Antibody Fv variants against a glyoxalase/fosfomycin resistance/dioxygenase domain-containing protein

Target sequence: MQADVFHLAYPIKDKEDTRLFYRDILGCSVGREAKNWIDFNFFGHQLSFHIRPDAFTGPSVTNDVDGKKVPVRHFGAVLDWQDWHVLRDRLVEFNIEFVIKPYIRFKGETGEQATMFFLDPSGNALEFKSFKDRSQIFAP

Starting Fv, numbered sequentially along each chain: VH: QVQLQESGPGLVKPSQTLSLTCSFSGFSLDMDKTRVGWIRQPSGKGLEWLAYISNKDKKYYNPSLKSRLTISKDTSKNQVSLKITSVTAADTAVYFCAREFLFILTYWGQGTLVTVSS VL: DIQMTQSTSSLSASVGDRVTITCRASQRIRFSFAWYQQKPGKAVKLLIYYANKLQSGVPSRFSGSGSGTDYTLTISSLQQEDFATYFCQQHYRNPLTFGQGTKLEIK

Predicted starting complex, target first:
């Protein structure tokens, strides 16, 4: 059995700031919404946000990745190679600050992959990855 | 529901330090990608950006004025302050604070007039 | 520094008119561009961000266009409340800079 669309839900601090970031910068179309929640078409998947500022008052749990403290909880998509670079260029054009700046891992090798890490306006962490050879996405 | 309000001395003598406070509500400066900044407008003239401060206490100054500017925040009070040292008549202006989100000045205060005169 | 030039300092128009205000940047700034409305004694209001995106709560009669160096603000059918001063602004590189403003006056 294989799911057609992934569903994910996360908290946010402010609906209009989130709309600007996801719709106007990331290019995600808005789905349904109400006073206290908003949905996006997140690269073909359903991302649901609920306004819950109280979800952000506790300590942050991070891992040490490439000398940076990266939130354990993060989400994103594995994009094809061209789309990843288009998104990278768009984020740079909008002067988005990165937790991990866009770079290529294992360049010229098996498993060559691109990655970048950044935060949304509420502090949710996003990671966008791409594999030069897409057969490597699930490789053991 | 975002609101910002400037307060300042109204009148300052030359060579003194001008101190301004921005009090805001409807957002917190602890939100990511949010800054609070200061812009001024001399009478009948254009707008000049002065400084902003980020949620992570990173400070940005207009290079032409950097040696005279100090920006600071008090997140618990939802306040941002600006000091301008060694003022002259050229510093007479309406001073605005504004919320900056992803490099856009999304909400502004009404402004406060500061006159530098002996 | 990037200079922003609004060649028209004052413009007269009547309610119902289509109005266009222009702004030129001294170098390419692409989408790092905004339009603001200023009325005396009131907070400055953001109208258009990223060159052509309408801020929430701003009437749809306002629109922005342009990329590169030449930008326009259009009001499709002028209303009484639209008489104000309009400023353009770049945020491509520091220092942030503004046009000198275009005052829109009732004819």
């Amino acid at each position: 059995m294989q799911a057609d669309v992934f569903h994910l839900a996360y908290p946010i601090k402010d609906k209009e700031d989130t709309r600007l970031f996801y719709r106007d910068i990331l290019g995600c179309s808005v789905g349904r919404e109400a006073k206290n929640w908003i949905d996006f078409n997140f690269f073909g998947h359903q991302l649901s946000f609920h306004i819950r500022p109280d979800a952000f008052t506790g300590p942050s749990v991070t891992n040490d990745v490439d000398g940076k403290k990266v939130p354990v909880r993060h989400f994103g998509a594995v994009l094809d190679w061209q789309d990843w670079h288009v998104l990278r260029d768009r984020l740079v054009e909008f002067n988005i600050e990165f937790v991990i700046k866009p770079y290529i891992r294992f360049k010229g090798e098996t498993g060559e992959q691109a990655t970048m890490f950044f935060l949304d306006p509420s502090g949710n962490a996003l990671e966008f990855k791409s594999f030069k050879d897409r057969s490597q996405i699930f490789a053991p | 529901q975002v609101q910002l309000q400037e307060s300042g001395p109204g009148l300052v003598k030359p060579s003194q330090t001008l101190s301004l406070t921005c009090s805001f509500s409807g957002f917190s400066l602890d939100m990511d990608k949010t800054r609070v900044g200061w812009i001024r407008q001399p009478s009948g003239k254009g707008l000049e950006w002065l400084a902003y401060i980020s949620n992570k206490d990173k400070k940005y100054y207009n290079p032409s004025l950097k040696s005279r500017l100090t920006i600071s925040k008090d997140t618990s009070k939802n306040q941002v302050s600006l000091k301008i040292t060694s003022v002259t008549a050229a510093d007479t202006a309406v001073y605005f604070c504004a919320r900056e989100f992803l490099f856009i000045l999304t909400y502004w205060g009404q402004g406060t007039l500061v006159t530098v005169s002996s | 520094d990037i200079q922003m030039t609004q060649s028209t300092s004052s413009l007269s128009a009547s309610v119902g008119d289509r109005v266009t205000i222009t702004c030129r940047a001294s170098q390419r700034i692409r989408f790092s561009f905004a339009w603001y409305q200023q009325k005396p004694g009131k907070a400055v209001k953001l109208l258009i961000y990223y060159a052509n995106k309408l801020q929430s709560g701003v009437p749809s009669r306002f629109s922005g266009s342009g990329s590169g160096t030449d930008y326009t603000l259009t009001i499709s059918s002028l209303q009484q409340e639209d008489f104000a001063t309009y400023f353009c602004q770049q945020h491509y590189r520091n220092p942030l800079t503004f046009g000198q403003g275009t005052k829109l006056e009732i004819k």

All structures and changes in binding described here were predicted by computation, not measured.

1. Heavy F103Y + light S56K was predicted to bind more tightly than the start and became the working design. In CDR-H3, heavy Tyr103 kept the phenylalanine's packing against target Asn95 and added a hydrogen bond to its backbone. In CDR-L2, where serine had made no steady contact, light Lys56 formed a salt bridge with target Glu16, though close to the like charge of Arg19. Either mutation could have supplied the gain.

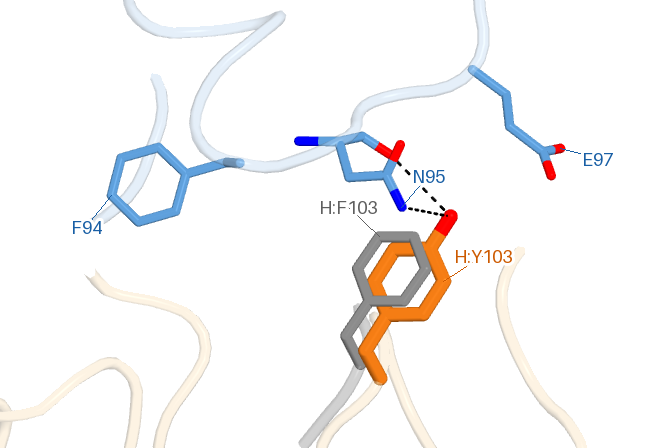
Heavy F103Y, with the old side chain in gray, the new one in orange and target Phe94, Asn95 and Glu97 in blue. Throughout, dashed lines are the polar contacts of just the one model drawn; the discussion ignores those that don't recur across predictions.

2. Heavy D32V left predicted binding about the same and was not kept. In CDR-H1, heavy Asp32 had rested against target Pro121, and their backbones shared a hydrogen bond. Valine only grazed the target loop from Asp120 to Gly123. The contacts did not explain why this looser fit had no clear cost.

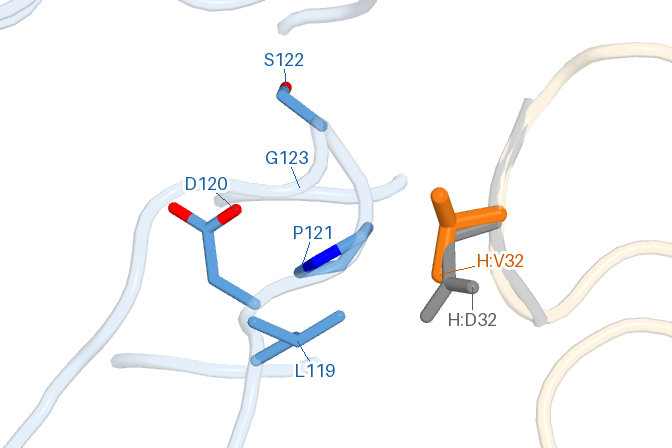
Heavy D32V beside the target stretch from Leu119 to Gly123.

3. Heavy F101Q made the Fv far less likely to bind, by the model, and was dropped. The CDR-H3 phenylalanine had lain across target Asp17 and Leu20 in a helix and Pro121 in a loop. With glutamine, the complex could not be modelled with confidence. A flexible, polar side chain was probably a poor substitute for a broad nonpolar ring.

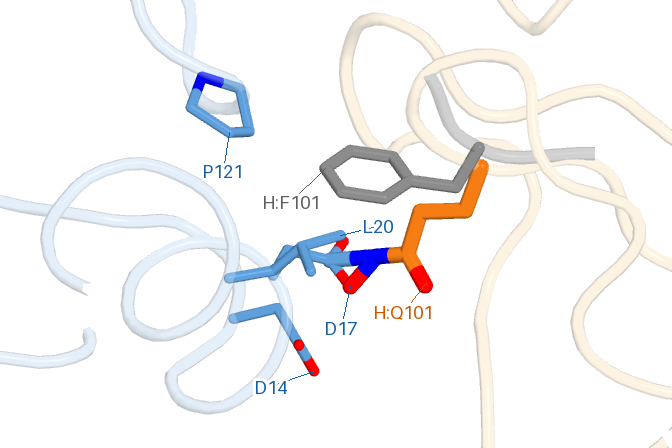
Heavy F101Q with target Asp14, Asp17, Leu20 and Pro121.

4. Heavy M31T + light R30G was predicted to bind more weakly, so the working design stood. Heavy Met31 had packed against target Lys13, which the shorter threonine hardly reached. Light position 30, in CDR-L1, only brushed target Glu93 before and after, but neighboring light Phe31 lost its packing there, perhaps because glycine loosened the loop. This step could not separate the two effects.

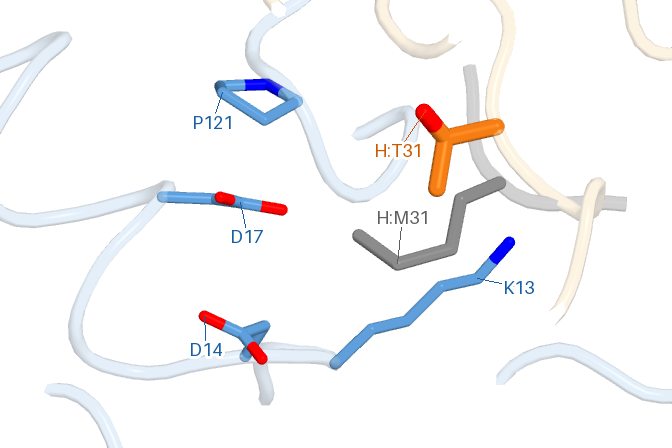
Heavy M31T with target Lys13, Asp14, Asp17 and Pro121.

5. With heavy K33Y, the Fv was predicted to bind far more tightly, and the mutation was carried forward. The CDR-H1 lysine had contacted target Phe21, Asp120 and Pro121 and hydrogen-bonded to the backbone of Leu119. Tyrosine kept all of this and added packing against Ile96, Glu97 and Leu119, although light Lys53 lost contact with target Asp24. The ring probably filled this largely hydrophobic site better while avoiding the burial of a charge.

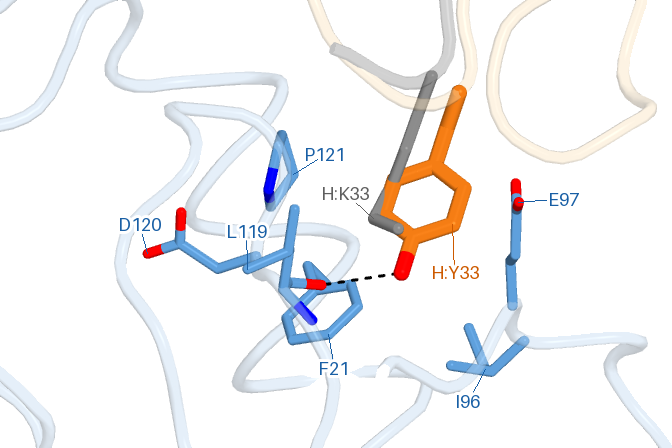
Heavy K33Y among target Phe21, Ile96, Glu97, Leu119, Asp120 and Pro121.

6. Light K56S made no appreciable difference to predicted binding, and the working design kept its lysine. Returning to serine removed the salt bridge with target Glu16, so that pair seemed worth little, as is common where water competes for the charges. By inference, heavy Tyr103 was the likelier source of the gain in step 1.

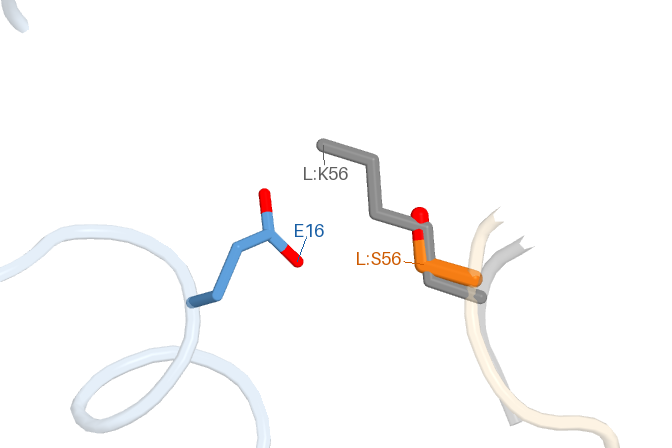
Light K56S beside target Glu16.

7. Light Y50L was predicted to bind about as tightly as the working design and was not adopted. The CDR-L2 tyrosine had touched target Ile25 and Phe94, whereas leucine reached only Phe94. Contacts gained elsewhere may have compensated: heavy Arg35 paired with target Glu97, light Lys53 returned to target Asp24, and the backbone of light Tyr92 hydrogen-bonded to target Asn95.

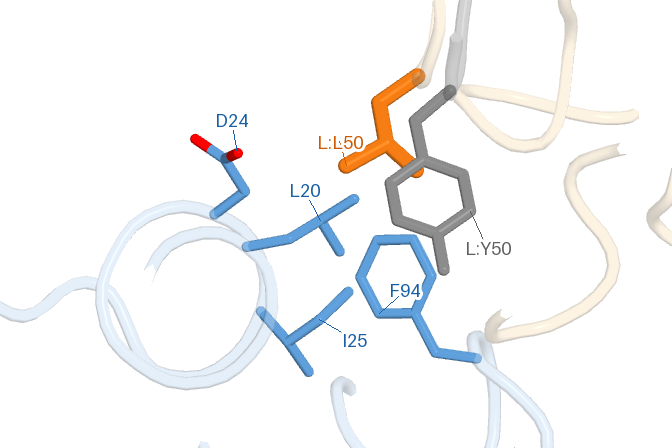
Light Y50L with target Leu20, Asp24, Ile25 and Phe94.

8. By the model, heavy F101D + light F31Y was far less likely to bind, and it was discarded. No reliable binding arrangement emerged. Light Phe31 had only skimmed target Glu93, while heavy Phe101 had covered target Asp17, Leu20 and Pro121. Neither mutation was isolated, but step 3 pointed to the heavy one, which removed the same ring and would have put a negative charge near Asp17.

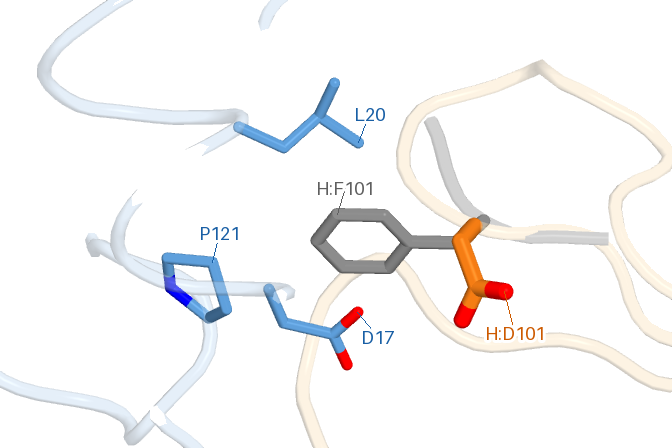
Heavy F101D with target Asp17, Leu20 and Pro121.

9. Heavy Y33E + heavy Y103N left the Fv far less likely to bind, by the model, and neither mutation was kept. The Fv could no longer be placed confidently on the target. Two rings had been removed that packed against the target and hydrogen-bonded to its backbone, at Leu119 and Asn95 respectively. Glutamate may also have been repelled by target Glu97 and Asp120, but each mutation's share was unknown.

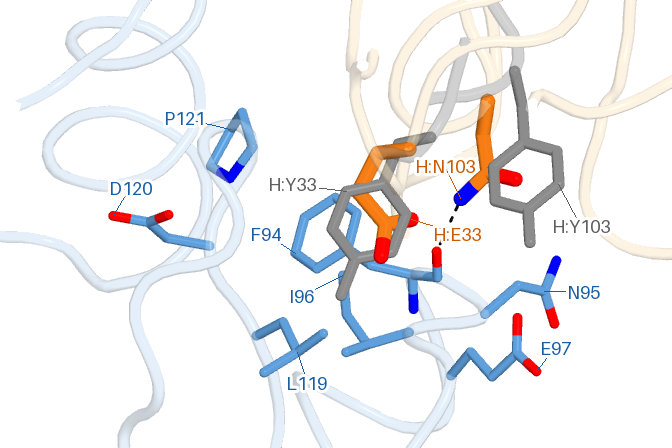
Heavy Y33E + heavy Y103N with target Phe94 to Glu97 and Leu119 to Pro121.

10. Heavy D32V, now next to heavy Tyr33, was predicted to bind more tightly and joined the working design. This time valine retained the aspartate's packing and backbone hydrogen bond with target Pro121, and it added a nonpolar contact with Leu119. The same mutation had been neutral beside lysine in step 2, so the tyrosine may have held CDR-H1 where valine could pack. A mutation's value can depend on its neighbors.

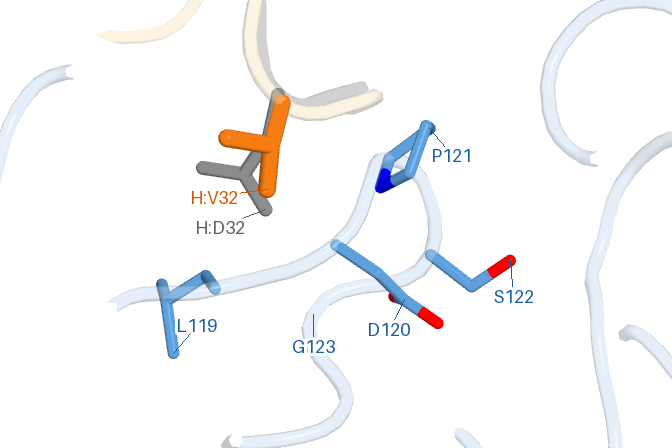
Heavy D32V with target Leu119, Asp120, Pro121, Ser122 and Gly123.

11. With heavy L102F + light K56A, the Fv was predicted to bind more weakly, and the pair was set aside. In CDR-H3, phenylalanine kept the leucine's contacts with target Phe21 and Ile25 and reached Ile96, but light Tyr50 lost its contact with target Ile25. Alanine gave up the salt bridge to target Glu16. Since losing that bridge had been tolerated in step 6, crowding by the larger ring was a plausible, unproven cause.

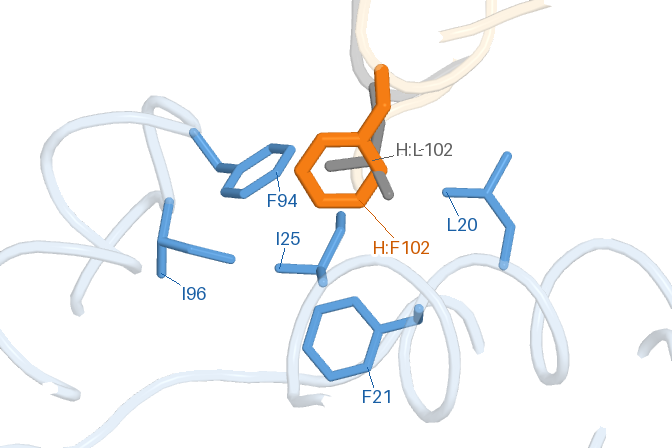
Heavy L102F among target Leu20, Phe21, Ile25, Phe94 and Ile96.

12. Heavy M31T alone left predicted binding essentially unchanged, and methionine stayed. Packing against target Lys13 again shrank to a glancing touch, so it apparently mattered little. This suggested that light R30G had caused the loss in step 4, although the working design had changed since then.

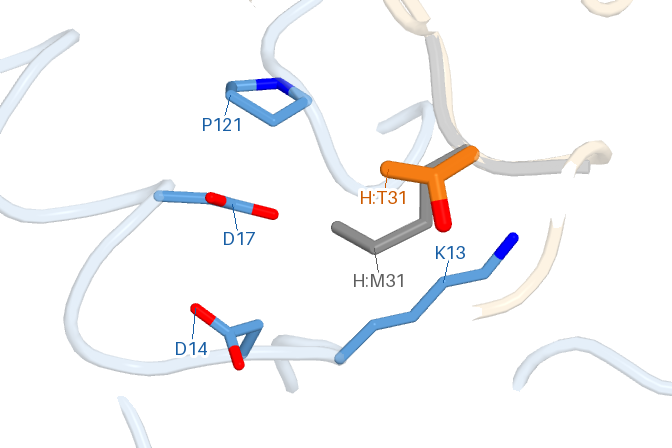
Heavy M31T beside target Lys13, Asp14, Asp17 and Pro121.

13. Heavy Y33A was predicted to bind far more weakly and was dropped. Tyrosine had engaged target Phe21, Ile96, Leu119, Asp120 and Pro121, including the hydrogen bond to the Leu119 backbone. Alanine made no lasting contact, its methyl group presumably being too small to occupy the site.

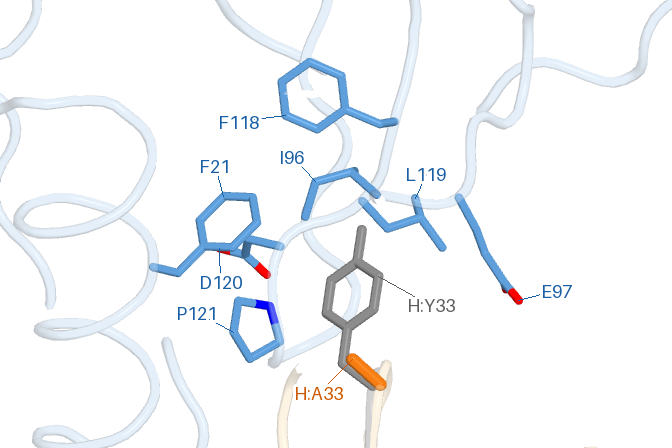
Heavy Y33A with target Phe21, Ile96, Glu97 and Phe118 to Pro121.

14. Light R30E + light Y49D gave an Fv predicted to bind far more weakly, which was not retained. Glutamate lost the arginine's contact with target Glu93. Light Tyr49, a framework residue, had packed against target Leu20 and Asp24 and hydrogen-bonded to Arg23 and Asp24; aspartate instead set a like charge beside Asp24. Both mutations put acids where the target was acidic, so both may have contributed.

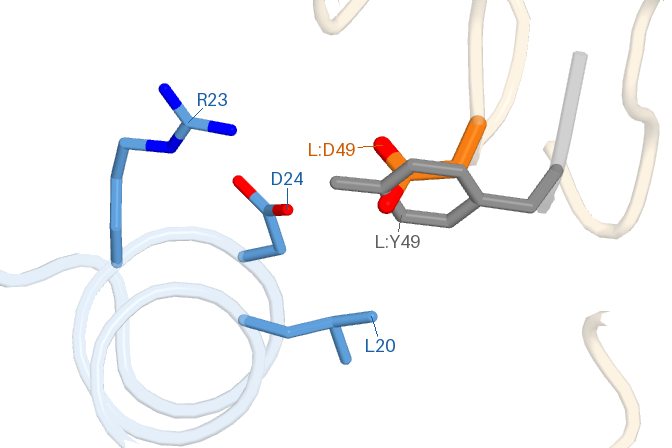
Light Y49D with target Leu20, Arg23 and Asp24.

15. Light Y49T was predicted to bind far more weakly, so tyrosine remained. Threonine scarcely reached target Leu20 and Asp24 and made neither of the tyrosine's hydrogen bonds. Other contacts shifted too: heavy Tyr103 lost its bond to the target Asn95 backbone, and heavy Lys56 its salt bridge with target Glu97. Removing this tyrosine was thus costly even without adding a charge, probably because its reach helped seat the Fv.

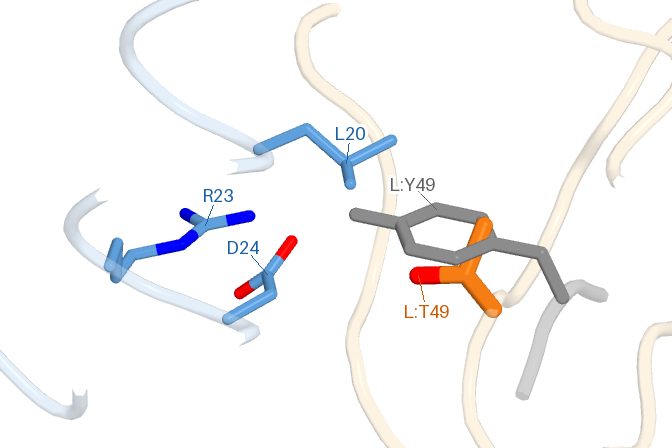
Light Y49T with target Leu20, Arg23 and Asp24.

16. With heavy F101N, the Fv was predicted to bind more weakly, and phenylalanine was kept. Asparagine exchanged the ring's packing against target Asp17, Leu20 and Pro121 for a hydrogen bond to Asp17, while heavy Leu102 and Ile104 picked up contacts with target Leu20. This partial compensation may explain why the loss was milder than with glutamine or the aspartate-containing pair, though those were tried on earlier working designs.

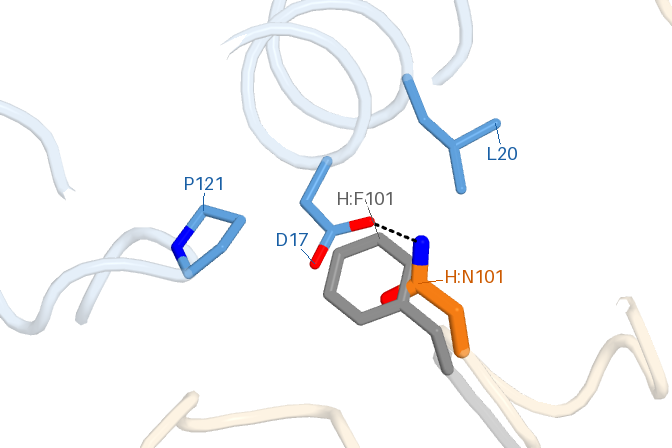
Heavy F101N with target Asp17, Leu20 and Pro121.

The best design overall was the working design from step 10, carrying heavy D32V + heavy K33Y + heavy F103Y + light S56K. It had a confidently modelled interface and was predicted to bind far more tightly than the start.

Final sequence: VH: QVQLQESGPGLVKPSQTLSLTCSFSGFSLDMVYTRVGWIRQPSGKGLEWLAYISNKDKKYYNPSLKSRLTISKDTSKNQVSLKITSVTAADTAVYFCAREFLYILTYWGQGTLVTVSS VL: DIQMTQSTSSLSASVGDRVTITCRASQRIRFSFAWYQQKPGKAVKLLIYYANKLQKGVPSRFSGSGSGTDYTLTISSLQQEDFATYFCQQHYRNPLTFGQGTKLEIK

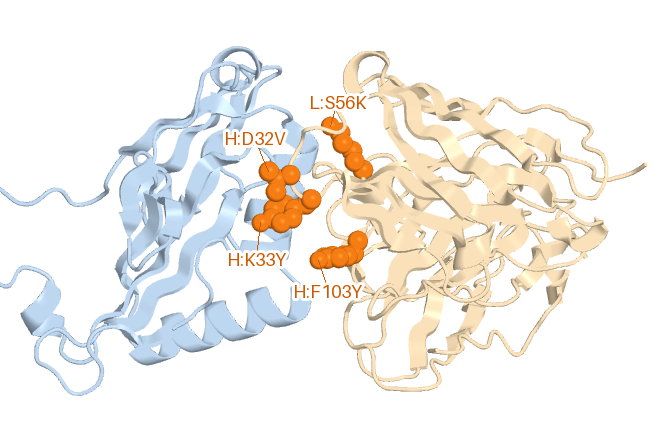
The whole final complex, with the target in pale blue, the Fv in pale orange and the side chains that differ from the start as orange spheres.

Against this target, the predictions favored an interface carried by three aromatic residues: tyrosine at heavy 33 among target Phe21, Ile96 and Leu119 to Pro121; phenylalanine at heavy 101 across target Asp17, Leu20 and Pro121; and tyrosine at light 49 against target Leu20, Arg23 and Asp24. They also favored valine at heavy 32 once heavy Tyr33 was present and, less certainly, tyrosine at heavy 103, leucine at heavy 102 and arginine at light 30. Heavy 31, light 50 and light 56 each tolerated a smaller side chain. The changes to avoid, by the model, were replacing any of the three main rings with a small or polar nonaromatic residue and, probably, placing acids opposite the target's acidic residues.